Side-chain edits in a nanobody against a Penicillium GED domain-containing protein

The target is a GED domain-containing protein from Penicillium.

Target sequence: MNKQSSKWTEFALGYVSNVIDIMHTFILKVLLFICPEEQIRDKLVNVLVDELSKRYKEAMDQAQMIFDVERMNLMTLDNKFHRNLSRTQSKSHREQYEVVNGKTKSLMSNTQRTVRYIHDILAAYYAVASKRFVDNICMQATGYCLLTGPRMPLGLFSPQFVADLAEDQLVYIAGENAVLRRRHTQLKKGIQDLETGRKIMM

Starting nanobody, numbered sequentially along its chain: EVQLVESGGGLVQPGGSLRLSCAASDYTFSVFSMGWYRQAPGKGREFVAAITRDGSTNYADSVKGRFTISRDNSKNTVYLQMNSLRAEDTAVYYCAASVSRLLIYAYWGQGTQVTVSS

Backbone model:
């Protein structure tokens, strides 16, 4: 039970991490295309990475919370199964055989039938729980946190991001004096193009 | 909710060795790329070493040949073996976990002090 649950976490977090890799690679490629000046692009990435990291972390933390909730459900059902198994084992000590044509026709002992019954119940529960878990990871950790929610990584690329920059950050990214105005316009256009790409990916 | 807890710091003489450990709680460690950073008083955080989830390693030039990063996924732990320690290695050492192969560190430990002095 605990070993199987550990594999769920590893799979789910690995999946979300792979989606993050794809998304971050997309952001970097679009920045390369839109902002070809390496110095400006590198400085922009440096400013963005702290906030992007927080948003990626939220997706990973959500995936962990979904697993923690499912683990609690599994522990509750495990206790119910142990009670049912103990009760069934007590009944199976009164094992009964069907006699057909003077021969025993039971192909399985009552213990074997009980083990198969418990296995079938666990398999049915596991199928439902694993599907629910996968659906929740996809809808919440990937969908809401990374693609559609208010803190999705691509939502960072907006006019509000530019407006919220501290003045020292804007100088850091945009550089100096007469060139500053031209590079500021390029940065604004770059943010608008990334925002358009975010809408396309939705 | 990933928590990283460093241990193994301390006071050591120049030329000595220490092994730092970083344990991750409540988490499958194998999906993260891990890194060690250090920060001396009044300075920025400096990259020391990284190990990807695939096991590939990277080192800062200042520690190559002296430090070795390794991981044990069964114990959810990353290690930093520090040999031939120098006074300039004195810093608070931080463990970090990246959610990405692109080394975007989302989780940080509280740090462990390493002091190299006579």

All structures and binding effects described here are computed, not measured.

Trial 1 combines L102->F and A106->T in the binder's CDR3, and the mutant is predicted to bind about as well as the starting design. L102 meets only target H24, whereas phenylalanine also reaches D21, T25 and L28. Threonine keeps alanine's contact with target K57 and adds S53, while binder S100 loses its hydrogen bond to target D21. The broader contact brings no net gain, and the pair is not kept.

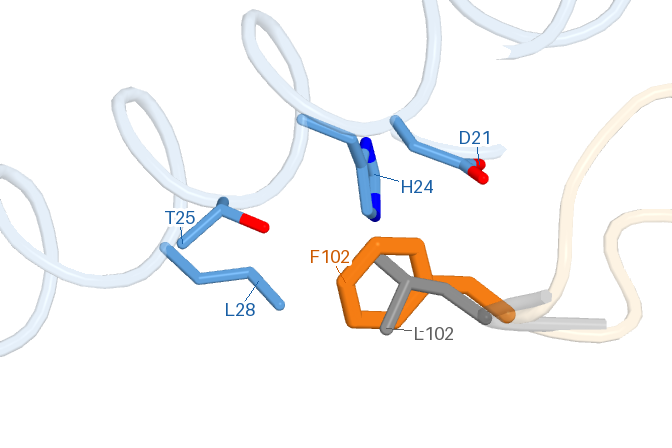
L102->F, with the old side chain in gray, the new one in orange and target D21, H24, T25 and L28 in blue. Each close-up shows one of several predicted models, with close polar atoms joined by dashes; only those that persist from model to model count as bonds in the text.

Trial 2 evaluates L102->F alone, and the predicted effect on binding is favorable. The ring again spreads from target H24 to D21, T25 and L28, and covering more of this helix apparently outweighs the lost hydrogen bond of binder S100. By inference, A106->T cancels that benefit in trial 1. F102 is carried forward.

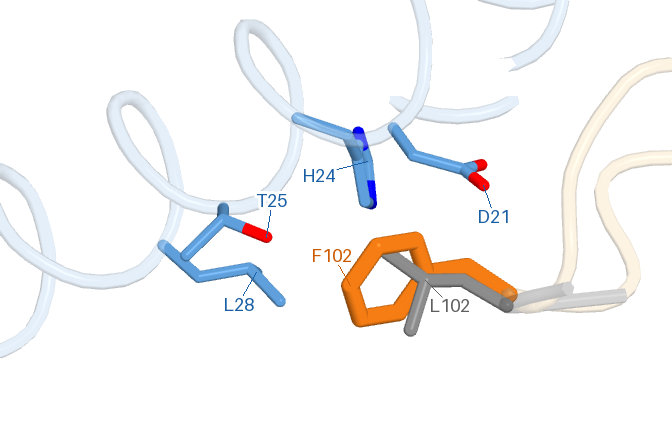
L102->F beside target D21, H24, T25 and L28.

In trial 3, R101->G and I104->V in CDR3 are expected to make the binder inferior to the best design so far. Glycine keeps the backbone hydrogen bond to target D21 but gives up arginine's packing and salt bridge there. Valine, though shorter, still meets target H24, S53 and Y56. Binder V31 and F32 lose contact with target G14 and M60, respectively. Either edit could be responsible, and neither is kept.

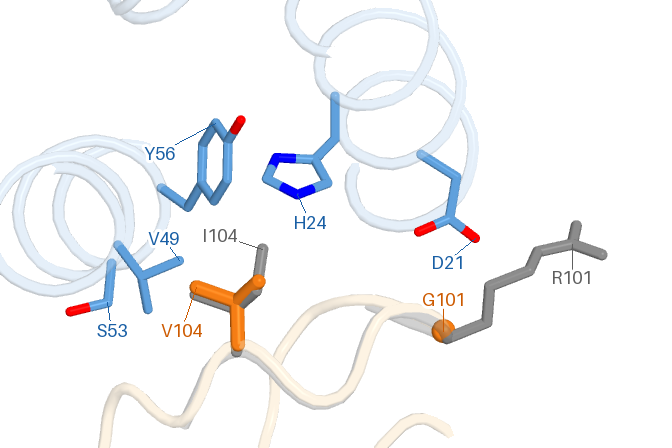
I104->V and R101->G with target D21, H24, V49, S53 and Y56.

In trial 4, the form with R53->T in CDR2 and F102->H is predicted to perform on a par with the best design so far. Threonine forfeits arginine's hydrogen bonds to target S17 and N18 and its salt bridge with D21. Histidine loses target L28 but hydrogen bonds to T25 and the D21 backbone, while binder Y27 and S100 gain hydrogen bonds to target Q64 and D21, respectively. These changes may balance out. Neither edit is kept.

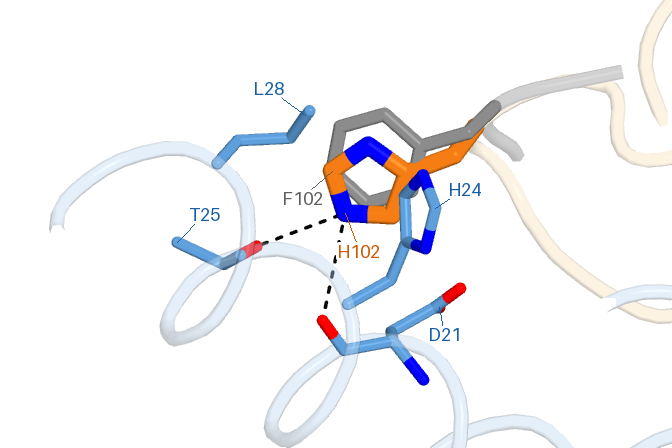
F102->H beside target D21, H24, T25 and L28.

After T28->A in CDR1 and A106->I in trial 5, the predicted affinity is higher. A28 adds target T9 to an existing contact with L13. Where A106 meets only target K57, isoleucine also reaches S53 and M60, plausibly burying more nonpolar surface. Binder S100 regains its hydrogen bond to target D21, and binder Y105 loses its backbone bond to target S53. The trial does not separate the edits, and both are carried forward.

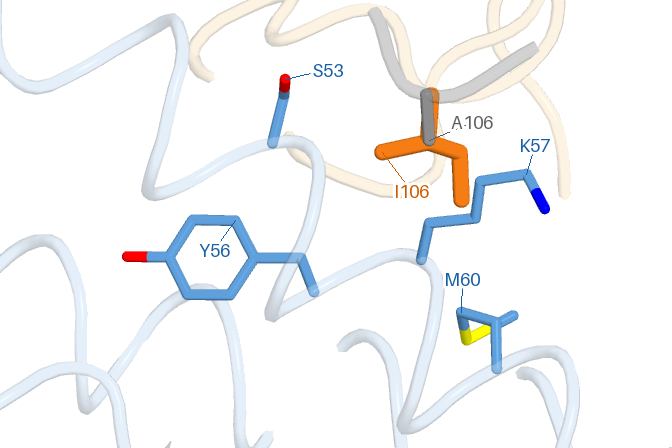
A106->I beside target S53, Y56, K57 and M60.

The trial 6 mutant, carrying R101->N, F102->L and I106->A, is expected to bind less avidly than the best design so far. Asparagine retains the backbone bond to target D21 but lacks arginine's packing there and its hydrogen bond to T25. Leucine gives up target T25 and L28, and alanine gives up S53 and M60. The smaller CDR3 footprint probably explains the decline, and the edits are dropped.

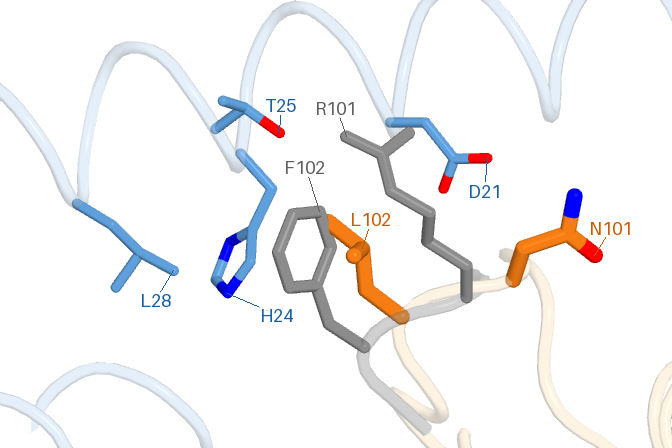
F102->L and R101->N with target D21, H24, T25 and L28.

Trial 7 evaluates I106->L with Y107->I in CDR3, and the prediction is strongly unfavorable. Leucine matches isoleucine in size but branches farther from the backbone, and it holds target K57 while losing S53 and M60. Y107 lies against target K57 and hydrogen bonds to D61, whereas I107, lacking ring and hydroxyl, makes no lasting contact. Both losses may matter, and neither edit is kept.

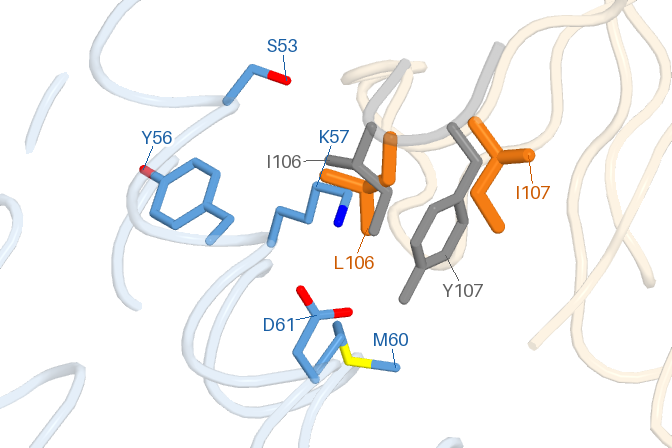
I106->L and Y107->I with target S53, Y56, K57, M60 and D61.

In trial 8, F32->Y in CDR1 with V99->P and S100->G in CDR3 is predicted to make the binder superior to the best design so far. Tyrosine rests against target M60, which phenylalanine only grazes. Proline keeps M60 and trades a backbone hydrogen bond to target S17 for packing against S17 and I20. Glycine loses serine's bond to target D21, and binder I106 now reaches target Y56. A rigid proline beside an accommodating glycine may seat the loop better, although no edit is isolated. All three are carried forward.

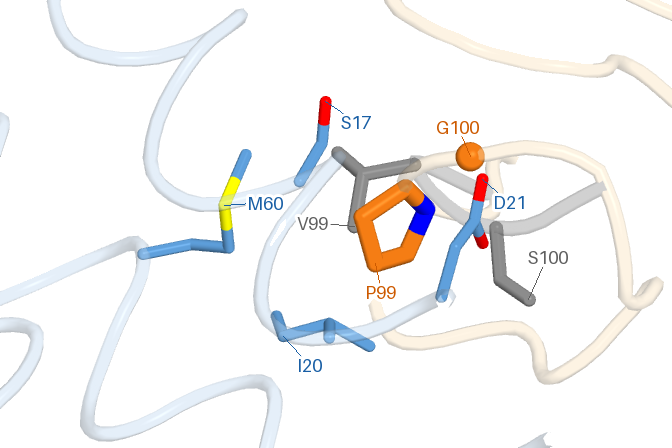
V99->P and S100->G with target S17, I20, D21 and M60.

In trial 9, the form with P99->G, G100->V and I104->L is predicted to perform far worse than the best design so far. The edits remove the proline that meets target S17, I20 and M60, enlarge its neighbor, and reshape the side chain lying among target H24, V49, S53 and Y56. No reliable bound arrangement emerges, so new contacts cannot explain the result. The edits are discarded.

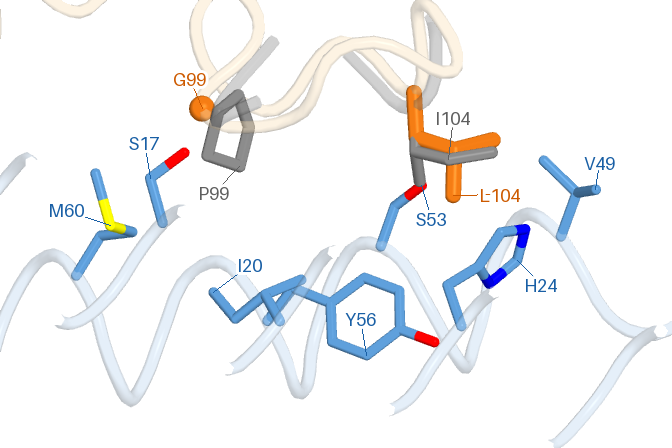
I104->L and P99->G with target S17, I20, H24, V49, S53, Y56 and M60.

After I106->R in trial 10, the computed affinity is much lower. Isoleucine spans target S53, Y56, K57 and M60, while arginine only brushes S53. Binder A28 and V31 also lose target L13, and binder Y32 loses target M60. A long, positive side chain probably suits neither this partly nonpolar patch nor the charge on target K57. I106 stays.

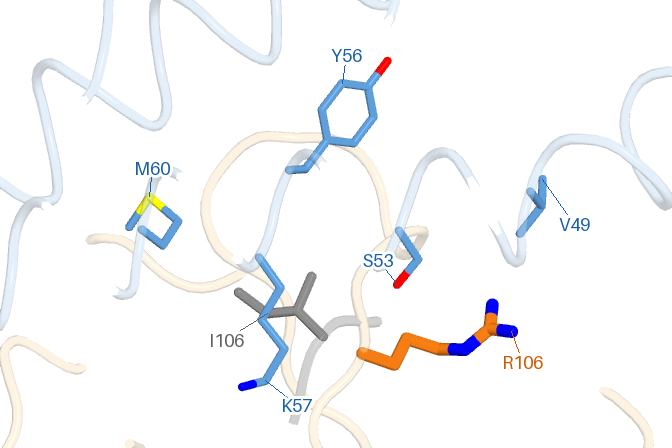
I106->R beside target V49, S53, Y56, K57 and M60.

The trial 11 mutant, with G100->R and Y107->R, is expected to bind far less avidly than the best design so far. The binder cannot be placed with confidence, so any explanation is tentative. R100 may crowd target S17 and D21, which glycine only skims, and R107 puts a positive charge where tyrosine engages target K57 and D61. Neither edit is kept.

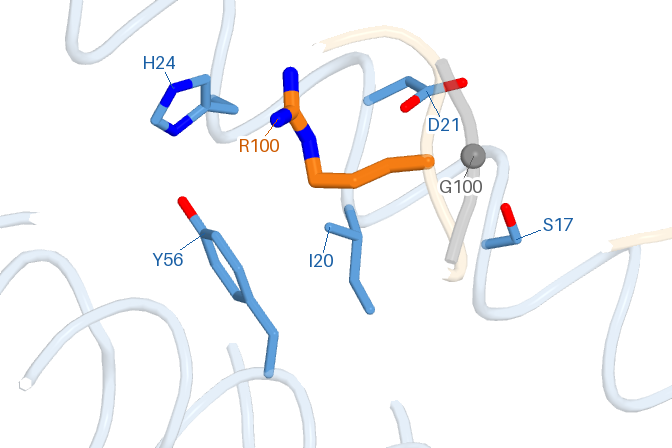
G100->R beside target S17, I20, D21, H24 and Y56.

Trial 12 evaluates the reversions P99->V and I106->A, and the predicted effect is unfavorable. Valine keeps target I20 and M60 but loses S17. Alanine retains target K57 without reaching S53, Y56 or M60, and binder V31 loses target G14. Thinner packing is the likely cause, though the share of each edit is unknown. Both are dropped.

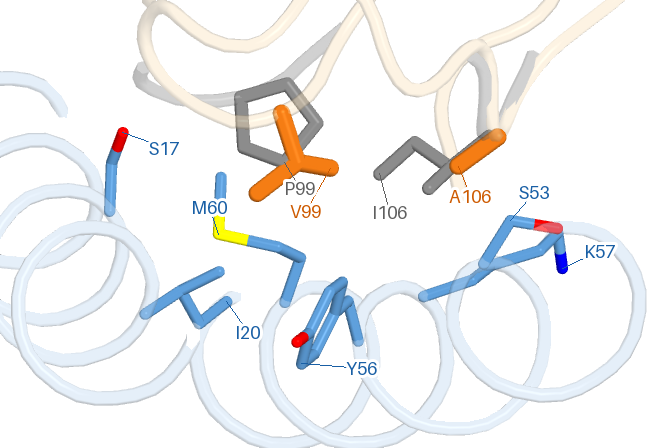
P99->V and I106->A with target S17, I20, S53, Y56, K57 and M60.

In trial 13, G100->H and F102->I are expected to make the binder markedly inferior to the best design so far. Histidine, like glycine, hardly engages target S17 and D21. Isoleucine only grazes target D21 and H24 and loses T25 and L28. Binder P99 and I106 lose target I20 and Y56, respectively, and binder R101 loses its backbone bond to target D21, suggesting a wider disturbance of CDR3. Neither edit is kept.

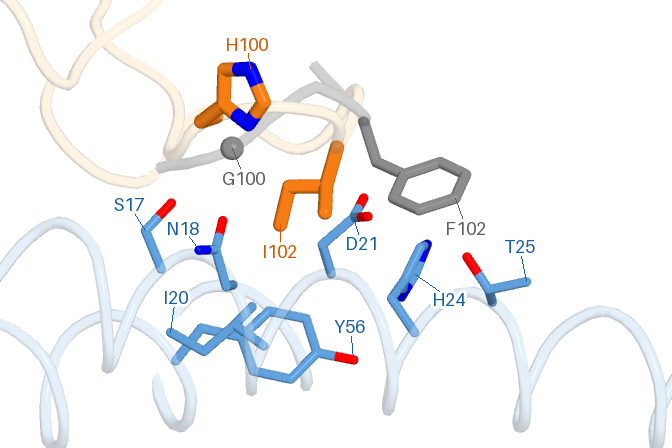
F102->I and G100->H with target S17, I20, D21, H24 and T25.

In trial 14, the form with I104->S and Y107->H is predicted to perform far worse than the best design so far. Serine keeps target Y56 and hydrogen bonds to S53, but abandons H24 and V49. Histidine has only slight contact with target K57 and lacks tyrosine's bond to D61. Binder R53 also loses its bond to target S17. The new polar contact apparently cannot repay these losses, and both edits are dropped.

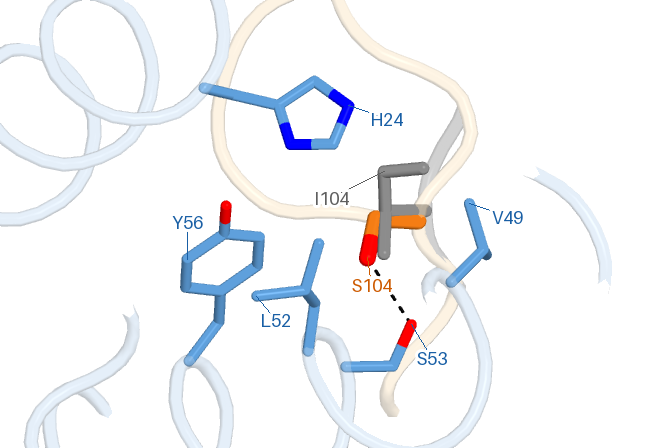
I104->S beside target H24, V49, L52, S53 and Y56.

After A28->L and I104->T in trial 15, the predicted affinity is lower. Leucine meets target T9, E10 and L13, just as alanine does. Threonine, shorter and more polar than isoleucine, keeps target H24 and Y56 but loses V49 and S53, and binder V31 loses target G14. The contacts point toward position 104 without isolating it. Neither edit is kept.

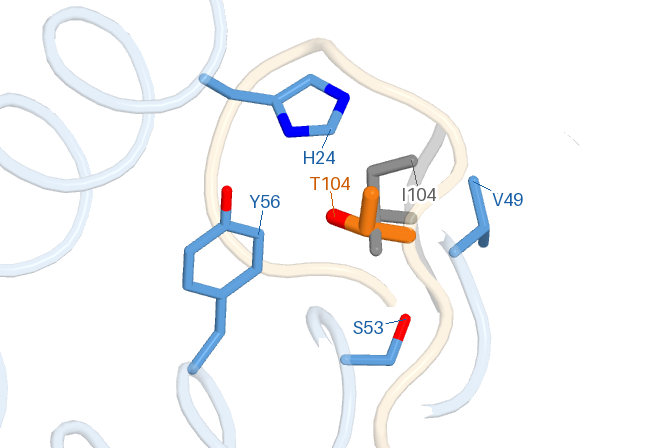
I104->T beside target H24, V49, S53 and Y56.

The I106->Y mutant of trial 16 is expected to bind much less avidly than the best design so far. Isoleucine's contacts with target S53, Y56, K57 and M60 disappear, and tyrosine forms no stable replacement. Binder P99 loses target I20, although binder Y27 gains target T9. The ring is probably too bulky for this site, and I106 stays.

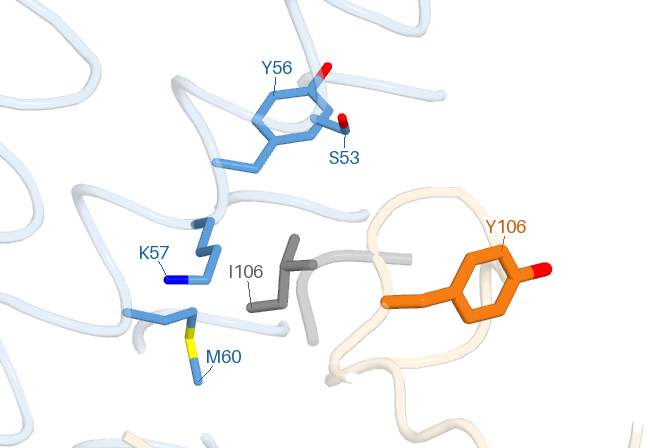
I106->Y beside target S53, Y56, K57 and M60.

Trial 17 evaluates Y27->F in CDR1 with R53->T and I106->V, and the predicted effect is neutral. Phenylalanine loses tyrosine's hydrogen bond and packing with target R71, merely brushing Q64. Threonine again forfeits target S17, N18 and D21, and valine keeps Y56 and K57 but not S53 or M60. New backbone hydrogen bonds from binder D26 and G100 to target Q64 and S17, respectively, may compensate, but the contacts do not fully explain the tie. The edits are not kept.

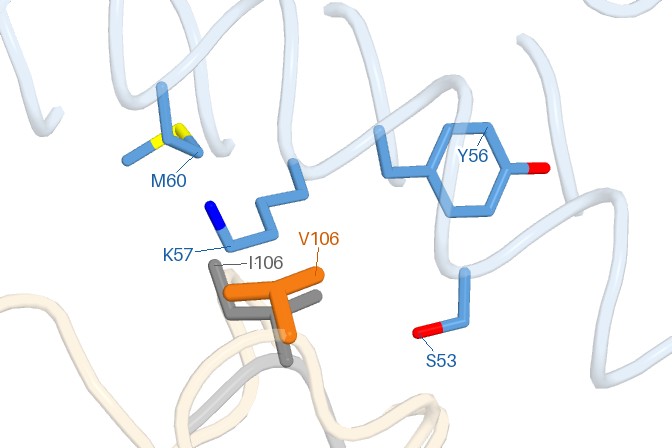
I106->V beside target S53, Y56, K57 and M60.

In trial 18, Y32->L and I104->Q are predicted to make the binder far inferior to the best design so far. Leucine replaces the ring resting on target M60, and glutamine brings a polar amide to the position facing target H24, V49, S53 and Y56. Burying that amide could be costly, but there is no dependable model of the complex to show it. Both edits are discarded.

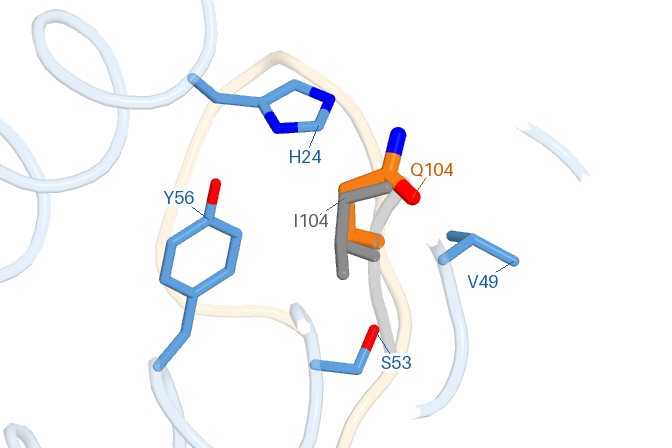
I104->Q beside target H24, V49, S53 and Y56.

The overall best design comes from trial 8 and carries T28->A, F32->Y, V99->P, S100->G, L102->F and A106->I. It is predicted to bind far better than the starting design, with moderate confidence in the modelled interface.

Final sequence: EVQLVESGGGLVQPGGSLRLSCAASDYAFSVYSMGWYRQAPGKGREFVAAITRDGSTNYADSVKGRFTISRDNSKNTVYLQMNSLRAEDTAVYYCAASPGRFLIYIYWGQGTQVTVSS

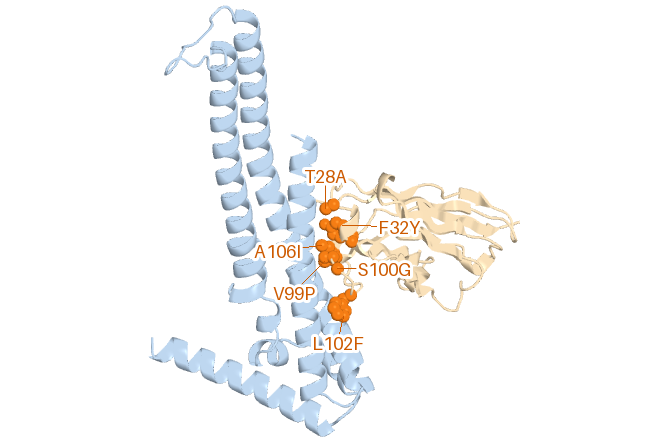
The final complex, with the target in pale blue, the binder in pale orange and side chains that differ from the start as orange spheres.

Against this helical surface, the predictions favor an interface carried mainly by close CDR3 packing. The clearest preferences are for phenylalanine at binder position 102, covering target D21, H24, T25 and L28, and a compact, beta-branched hydrophobic residue at 106, with isoleucine spanning target S53, Y56, K57 and M60. Evidence from combined edits also favors nonpolar I104 against target H24, V49, S53 and Y56, aromatic Y107 against target K57 and D61, and the binder's P99 and G100 followed by R101. In CDR1, A28 and Y32 accompany gains, while the polar contacts of R53 in CDR2 appear replaceable alongside other edits. The predictions argue most directly against arginine or tyrosine at 106. With less certainty, they also disfavor aliphatic residues at 102, smaller or polar residues at 104, bulk at 100 and replacement of Y107.